# Tuning a minibinder against a cryptophyte GAE domain

The target is a GAE domain-containing protein from Cryptophyceae.

Target sequence: MATPQAPVAAPTPVGGGGLGLSAAGNPQMLAYDKNGITARMELVKHPSNKTLTQINASFTSSNAVPVTNFTFQAAVPKHAKLQINPPSSTTIPPSNSGTVTQVFRISNPMHDQKILSMRIKLDFALNGNSVSDVVQLDCFPPGV

Starting binder: QEEEEKLEFIDFTLTADGITFSIFAAVDEEEEEEENDAIVQYTKDGRTYNLEGTIIKYRDPDGDIEYILRPQLENKKYEFVFNEDNKEVRIQ

The predicted pose of the binder on its target:
């Protein structure tokens, strides 16, 4: 007695944000890719409250020396609320040898009406120079 | 139909009680005297902390814009008042 194999459903397309899905199946986006530093955000929607999204940010560096004194700030419009947990470290290891992580939580009562707007600021030291860089994030998928 | 929302971004650093606070916040460019959430960042002992706070955009009688930021840090309530020309810290 054999059952036919169910049709394999292809993974459905990317949930937005430009990078497809994470290994866990959550939408992922590229937030920053400059100065040898790459910032990625995995977007995890709360299972029962659609206004709540957790962002699992990760930072890596291809630079040959460590990125030090690293801090990350973000700002959202008045209708959304943002909480930022401490990062795992303020030093990003060199040569893509390690990852700094940071968790954000967003409460967006207008998740079904407006695409989330966010501006981010990265501050760090690299090769003896202090760098401050501000970026507007416009590629959040709907629903965040 | 609402008009397009215009945001002003606040990027500001100040020191009080030996602690340097960094503020990165958005306020509606056209709304005044309403509280907005703000995240206030500081670093202590190599760890970075992000505190919740509120910021209010206020127009004084002379037409000048001031910002009032109220972070909560342990058992102290700070009030930071600043504008494009001047910065002032009041501790309550």
């Amino acid at each position: 007695m054999a059952t036919p194999q169910a049709p394999v459903a292809a993974p459905t397309p990317v949930g937005g944000g430009g990078l497809g899905l994470s290994a866990a199946g959550n939408p992922q986006m590229l937030a920053y890719d400059k100065n040898g530093i790459t910032a990625r955000m995995e977007l995890v929607k709360h299972p029962s409250n659609k206004t709540l999204t957790q962002i699992n940010a990760s930072f890596t560096s291809s630079n040959a020396v460590p990125v030090t004194n690293f801090t990350f700030q973000a700002a959202v419009p008045k209708h959304a609320k943002l909480q930022i947990n401490p990062p795992s470290s303020t030093t990003i290891p060199p040569s893509n040898s390690g990852t700094v992580t940071q968790v954000f939580r967003i409460s967006n009562p207008m998740h079904d009406q407006k695409i989330l707007s966010m501006r981010i600021k990265l501050d760090f030291a690299l090769n003896g120079n202090s760098v401050s860089d501000v970026v507007q994030l416009d590629c959040f998928p709907p629903g965040v | 139909q609402e008009e397009e929302e215009k945001l002003e971004f606040i990027d500001f650093t100040l020191t009080a009680d030996g602690i340097t606070f960094s503020i990165f916040a958005a306020v509606d460019e056209e709304e005044e005297e309403e509280e907005n959430d703000a995240i206030v960042q500081y670093t202590k002992d190599g760890r970075t902390y992000n505190l919740e706070g509120t910021i209010i955009k206020y127009r004084d009688p002379d037409g000048d814009i001031e910002y009032i930021l109220r972070p909560q840090l342990e058992n102290k309530k700070y009030e930071f008042v600043f504008n494009e020309d001047n910065k002032e810290v009041r501790i309550q």

Every structure and effect here comes from comparing computed models of the complex, and none is measured.

## Round 1: E52→L

Grafting E52→L onto the starting binder sharply loosens its predicted grip. The binder's E52, on strand 4, hydrogen bonds to target Q83. Leucine cannot do that, and the variant has no reliable placement on the target. My inference is that this spot prefers a polar side chain. The starting design remains the incumbent.

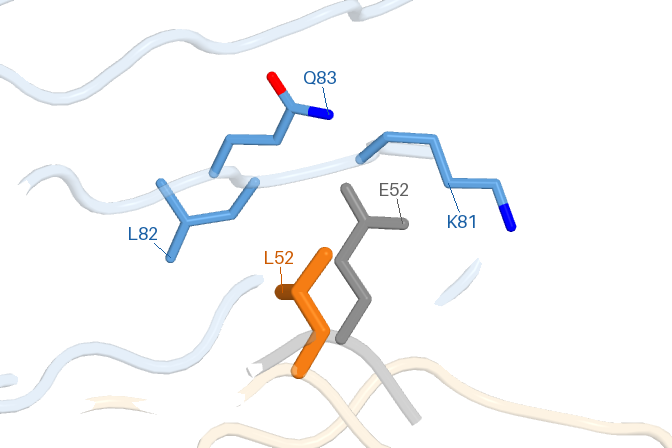
E52→L beside target K81, L82 and Q83, with the old side chain gray, the new one orange and target residues blue. Only one of the repeated predictions is pictured each time, with dashes for its possible hydrogen bonds; only those that persist from model to model count as bonds in the text.

## Round 2: F24→L and T48→L

Owing to F24→L and T48→L together, the complex is predicted to weaken. The binder's F24, on strand 2, lies against target Q73, A74, A75, R119, I120 and K121, while its T48, on strand 4, touches target P87.

Leucine lacks the ring's broad, flat face, and it branches farther from the backbone than threonine does. Either change could spoil the fit, but the model cannot dock this variant convincingly and the effects are inseparable. Neither swap is kept.

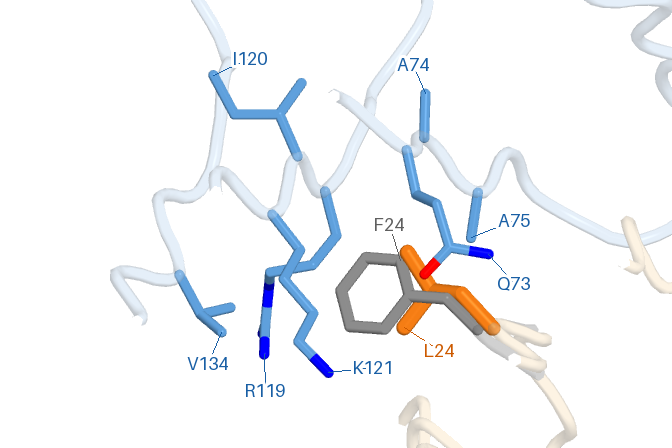
F24→L among target Q73, A74, A75, R119, I120 and K121.

## Round 3: I39→V

The model estimates that I39→V leaves binding about the same. On the binder's strand 3, valine rests against target L82 and I84 just as isoleucine does. Both side chains are hydrophobic and β-branched, and isoleucine's extra carbon seems dispensable. The incumbent keeps I39.

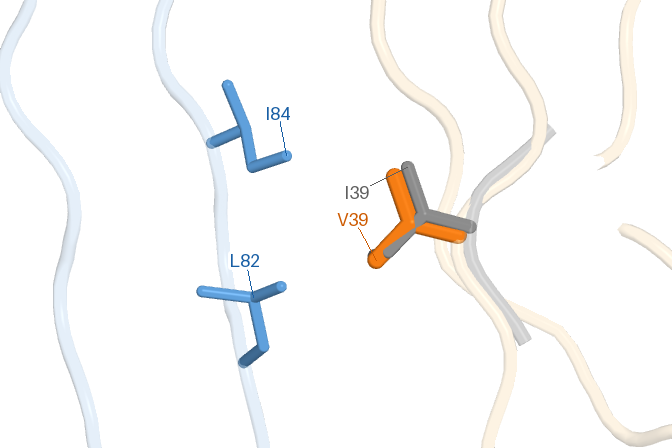
I39→V next to target L82 and I84.

## Round 4: F9→Y

With F9→Y, the binder is expected to associate more readily than the incumbent does. This strand 1 ring leans on target A75 and R119 before and after, while binder T48 loses its packing with target P87.

Tyrosine keeps the aromatic face and adds a hydroxyl, which may suit the polar surroundings of an arginine. No new hydrogen bond appears, though, so the contacts leave the gain unexplained. This variant becomes the incumbent.

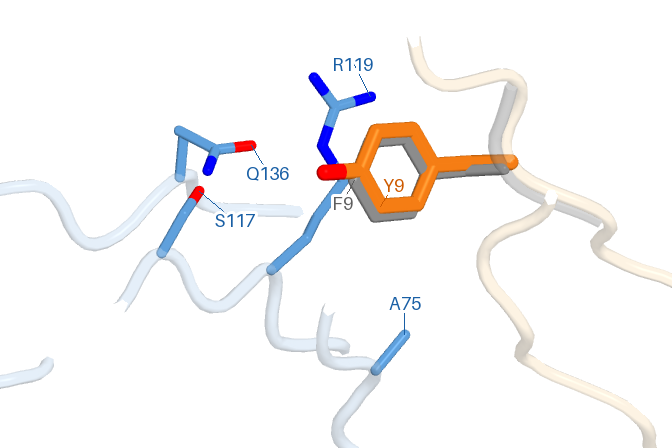
F9→Y near target A75, S117, R119 and Q136.

## Round 5: I23→H

Putting I23→H into the incumbent loosens its modelled hold. Either residue at this strand 2 position only grazes target Q73. Next door, however, binder S22 loses its backbone hydrogen bond to that glutamine, even as binder L7 picks up contacts with target V76, M118 and R119.

Histidine favors strands less than isoleucine does, so it may unsettle the backbone around S22. I23 stays.

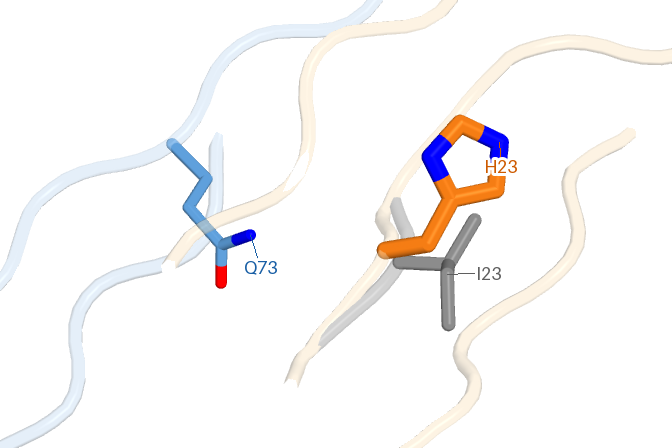
I23→H alongside target Q73.

## Round 6: E2→D and Y9→R

With E2→D and Y9→R in place, the computed complex weakens severely, and no trustworthy binding arrangement emerges. In the incumbent, loop residue E2 hardly reaches target K114, whereas Y9 sits against target A75 and R119.

I suspect the arginine, which removes a ring and brings positive charge toward the target's R119. The paired swap cannot establish that, and both changes are dropped.

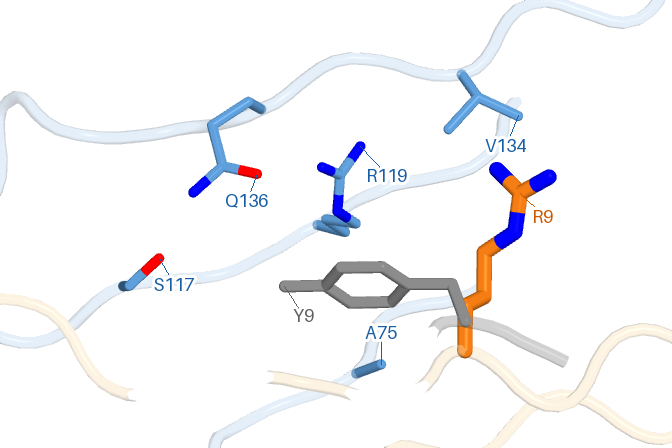
Y9→R with target A75, S117, R119, V134 and Q136.

## Round 7: E4→N

By the model's estimate, E4→N makes little difference to binding. The binder's E4 sits in a loop with no lasting target contact, and asparagine adds a hydrogen bond to the backbone of target I115. An exposed bond like this may only replace one with water. The incumbent stands.

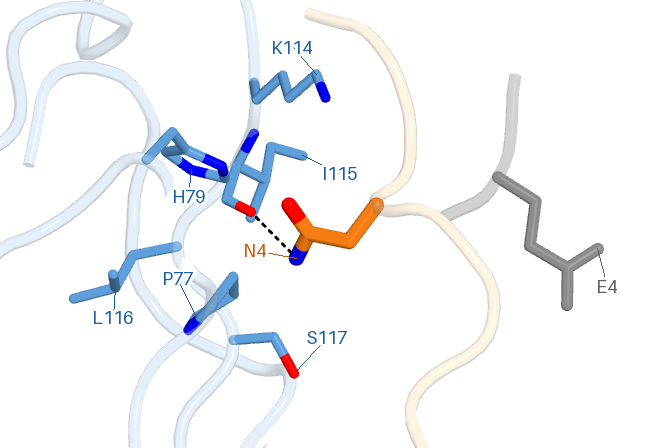
E4→N near target K114, I115, L116 and S117, with the old binder laid onto the new pose.

## Round 8: T48→V

The T48→V variant is predicted to bind more readily than the incumbent. At this point the binder's T48 merely brushes target T71, while valine settles against both T71 and P87.

Valine has nearly threonine's shape, with a methyl replacing the hydroxyl. That plausibly suits the proline ring and the methyl of the target's threonine, without demanding more room. V48 joins Y9 in the new incumbent.

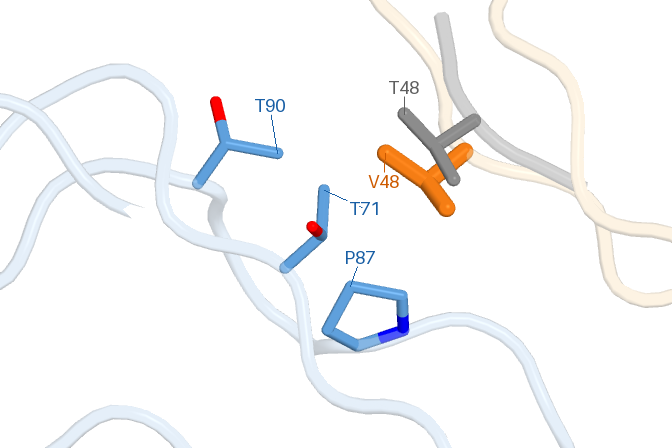
T48→V beside target T71, P87 and T90.

## Round 9: Q41→L

Adding Q41→L leaves the predicted grip roughly unchanged. The binder's Q41, on strand 3, lies along target T71 and Q73 and hydrogen bonds to the backbone of F72. Leucine holds on to none of these, and the binder shifts.

Binder S22 loses its hydrogen bonds to target Q73, and binder D37 its salt bridge to target K81. In exchange, binder D28 meets target K78, and binder Y42 meets target T71 and Q73. The tie probably reflects compensation in a different pose. Q41 is retained.

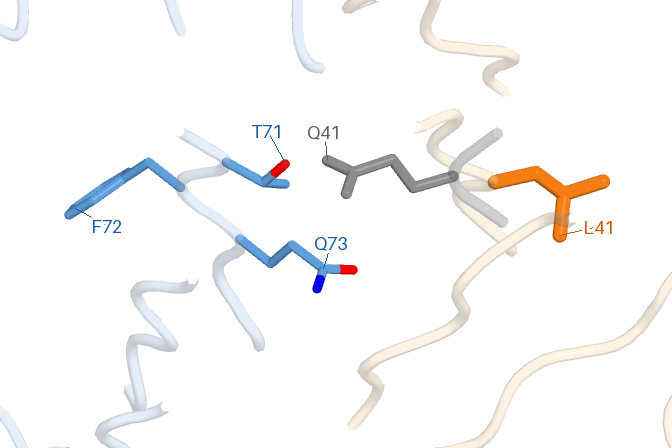
Q41→L by target T71, F72 and Q73.

## Round 10: I23→L and F24→W

As a result of I23→L and F24→W, the modelled complex weakens. Binder L23 skims target Q73 much as isoleucine does. Binder W24 keeps most of phenylalanine's partners, trades target I120 for V134, and hydrogen bonds to the backbone of target R119.

Those contacts do not account for the decline. The larger ring may fit awkwardly, or the strand may miss its β-branched isoleucine, as it may have with I23→H. Neither swap carries forward.

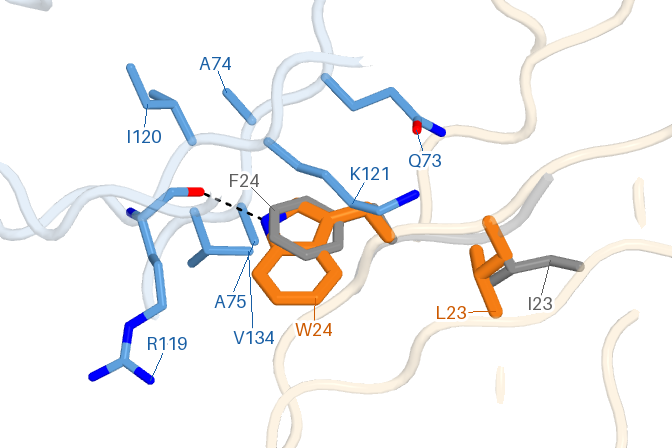
F24→W and I23→L with target Q73, A74, A75, R119, I120, K121 and V134.

## Round 11: E35→R and V48→I

Our model puts binding with E35→R and V48→I about level with the incumbent. On the binder's strand 3, E35 makes only glancing contact with target K78, while arginine lies against it and hydrogen bonds to the backbone of target V76. Binder I48 keeps target T71 and P87 and also reaches T90.

The binder's E5 and L7 gain contacts too, but its D37 loses the salt bridge to target K81 and its Q41 slips off target T71. Gains and losses may cancel, and the incumbent is unchanged.

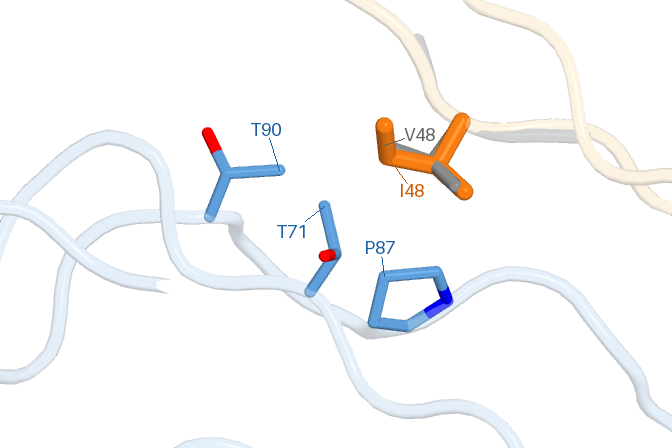
V48→I against target T71, P87 and T90.

## Round 12: E5→K

Carrying E5→K, the binder is expected to associate about as readily as before. Its loop residue E5 lies at the fringe of target P77, H79 and K114, and lysine makes no persistent contact. Since reversing the charge matters so little, this side chain probably contributes little. E5 stays.

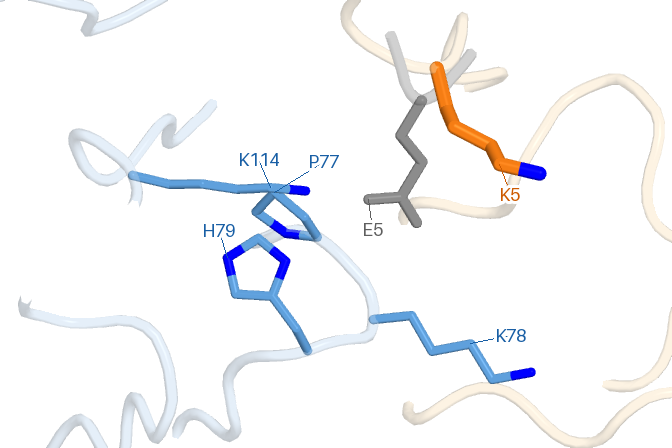
E5→K near target P77, K78, H79 and K114.

## Round 13: D37→Y

Grafting D37→Y onto the incumbent greatly loosens its predicted hold. The binder's D37, on strand 3, forms a salt bridge with target K81. Tyrosine instead presses against K81 and L82 and hydrogen bonds to the L82 backbone. Binder E5 and E34 gain contacts, but binder Q41, V48 and N50 lose their packing on target T71, P87 and I84, respectively.

The salt bridge also disappears in rounds 9 and 11 at no net cost, so the likelier problem is a bulky ring disturbing the neighboring packing. The swap is discarded.

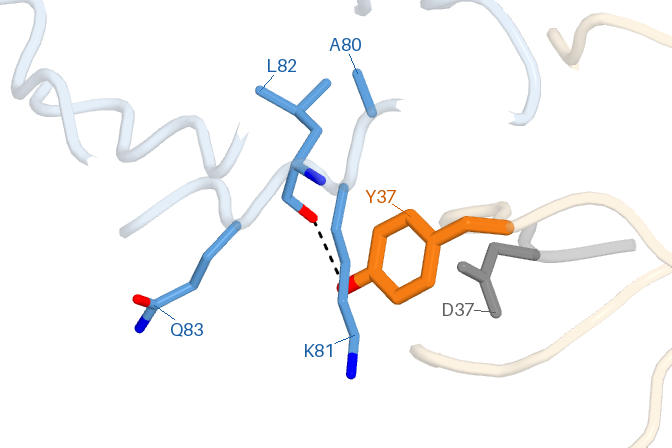
D37→Y beside target A80, K81, L82 and Q83.

## Round 14: Q41→N and E52→Q

Owing to the pair Q41→N and E52→Q, the predicted complex weakens greatly. The shorter binder N41 still touches target Q73 but loses T71 and the hydrogen bond to the F72 backbone. Binder E52 has a salt bridge to target K81 and a hydrogen bond to Q83, whereas Q52 scarcely meets L82 and Q83.

New contacts from the binder's E5, Y9 and V48 evidently fail to compensate. With polar links lost at both sites, this round cannot apportion the blame. The incumbent holds.

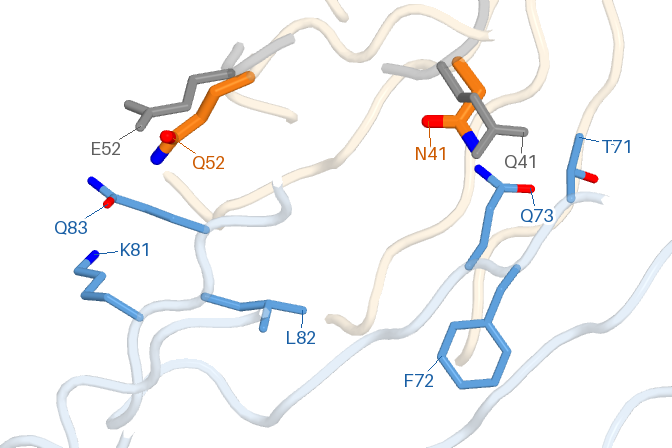
Q41→N and E52→Q with target T71, F72, Q73, K81, L82 and Q83.

## Round 15: N36→Y and E52→Q

The model estimates that N36→Y with E52→Q boosts binding. On the binder's strand 3, N36 only grazes target K78, and tyrosine has no stable target contact. Binder Q52 gives up glutamate's links to target K81 and Q83 but hydrogen bonds to the backbone of L82. Binder L7 also gains packing against target R119.

Neither swap is tested alone, so neither gets sole credit. Still, glutamine is clearly workable at position 52, which casts suspicion on Q41→N in round 14. Both swaps enter the incumbent.

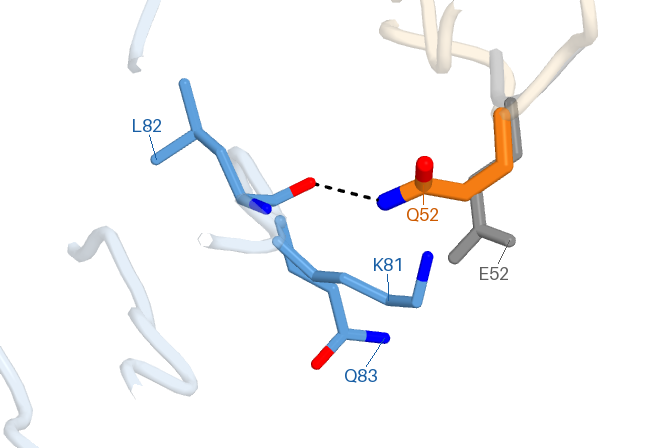
E52→Q next to target K81, L82 and Q83.

## Round 16: L7→S

The L7→S variant is predicted to associate less readily than the incumbent. The binder's loop residue L7 nestles among target V76, P77, S117, M118 and R119, with backbone hydrogen bonds to R119 and Q136. Serine sustains none of this. The pose moves, and binder E35 and Q52 lose their hydrogen bonds to target K78 and L82.

Leucine's hydrophobic bulk probably pins the loop where its backbone can pair with the target. L7 stays.

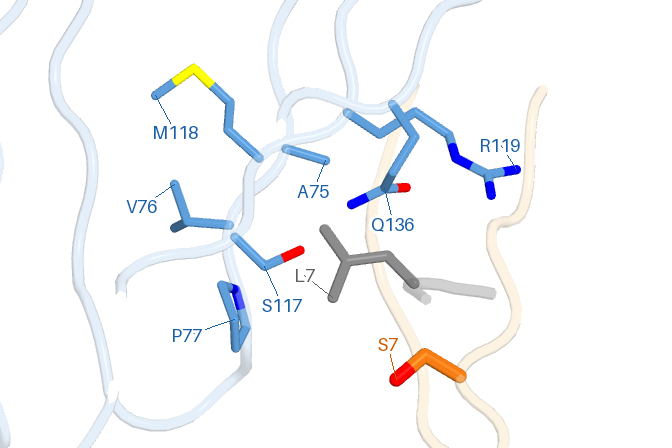
L7→S among target V76, P77, S117, M118, R119 and Q136.

## What this target wants

The best design is the round 15 incumbent, carrying F9→Y, N36→Y, T48→V and E52→Q. Its interface is modelled with confidence, and its predicted binding is far better than the starting design's.

Final binder: QEEEEKLEYIDFTLTADGITFSIFAAVDEEEEEEEYDAIVQYTKDGRVYNLQGTIIKYRDPDGDIEYILRPQLENKKYEFVFNEDNKEVRIQ

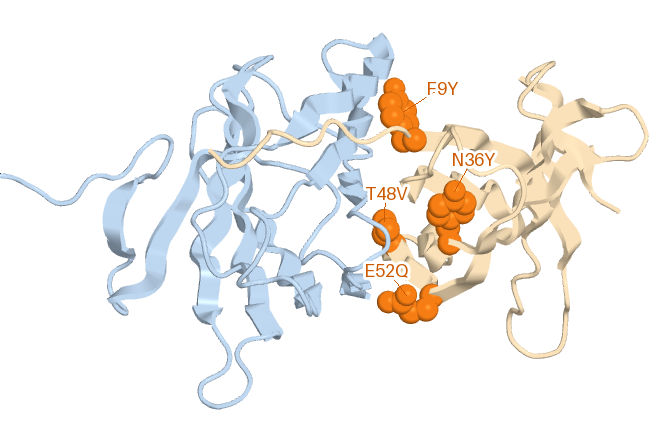
The whole final complex, with the target pale blue, the binder pale orange and side chains that differ from the start as orange spheres.

The predictions favor a binder with leucine at 7 against the target's V76, P77 and M118, tyrosine at 9 beside target R119, and phenylalanine at 24 spanning target Q73–A75 and R119–K121. They also favor compact, β-branched hydrophobes: isoleucine or valine at 39 for target L82 and I84, and valine at 48 for target T71 and P87.

Around that packing, the preferred model uses polar residues. Binder S22 and Q41 hydrogen bond to target Q73 and F72, and binder Q52, introduced together with Y36, reaches the backbone of target L82. Binder D11, E34 and D37 pair with target K121, K78 and K81, respectively. The side chains at binder positions 4 and 5 look forgiving.

The predictions argue against serine at 7, histidine at 23, tyrosine at 37 and leucine at 52. Arginine at 9, leucine or tryptophan at 24 and asparagine at 41 are also suspect, though each is tried only alongside another swap.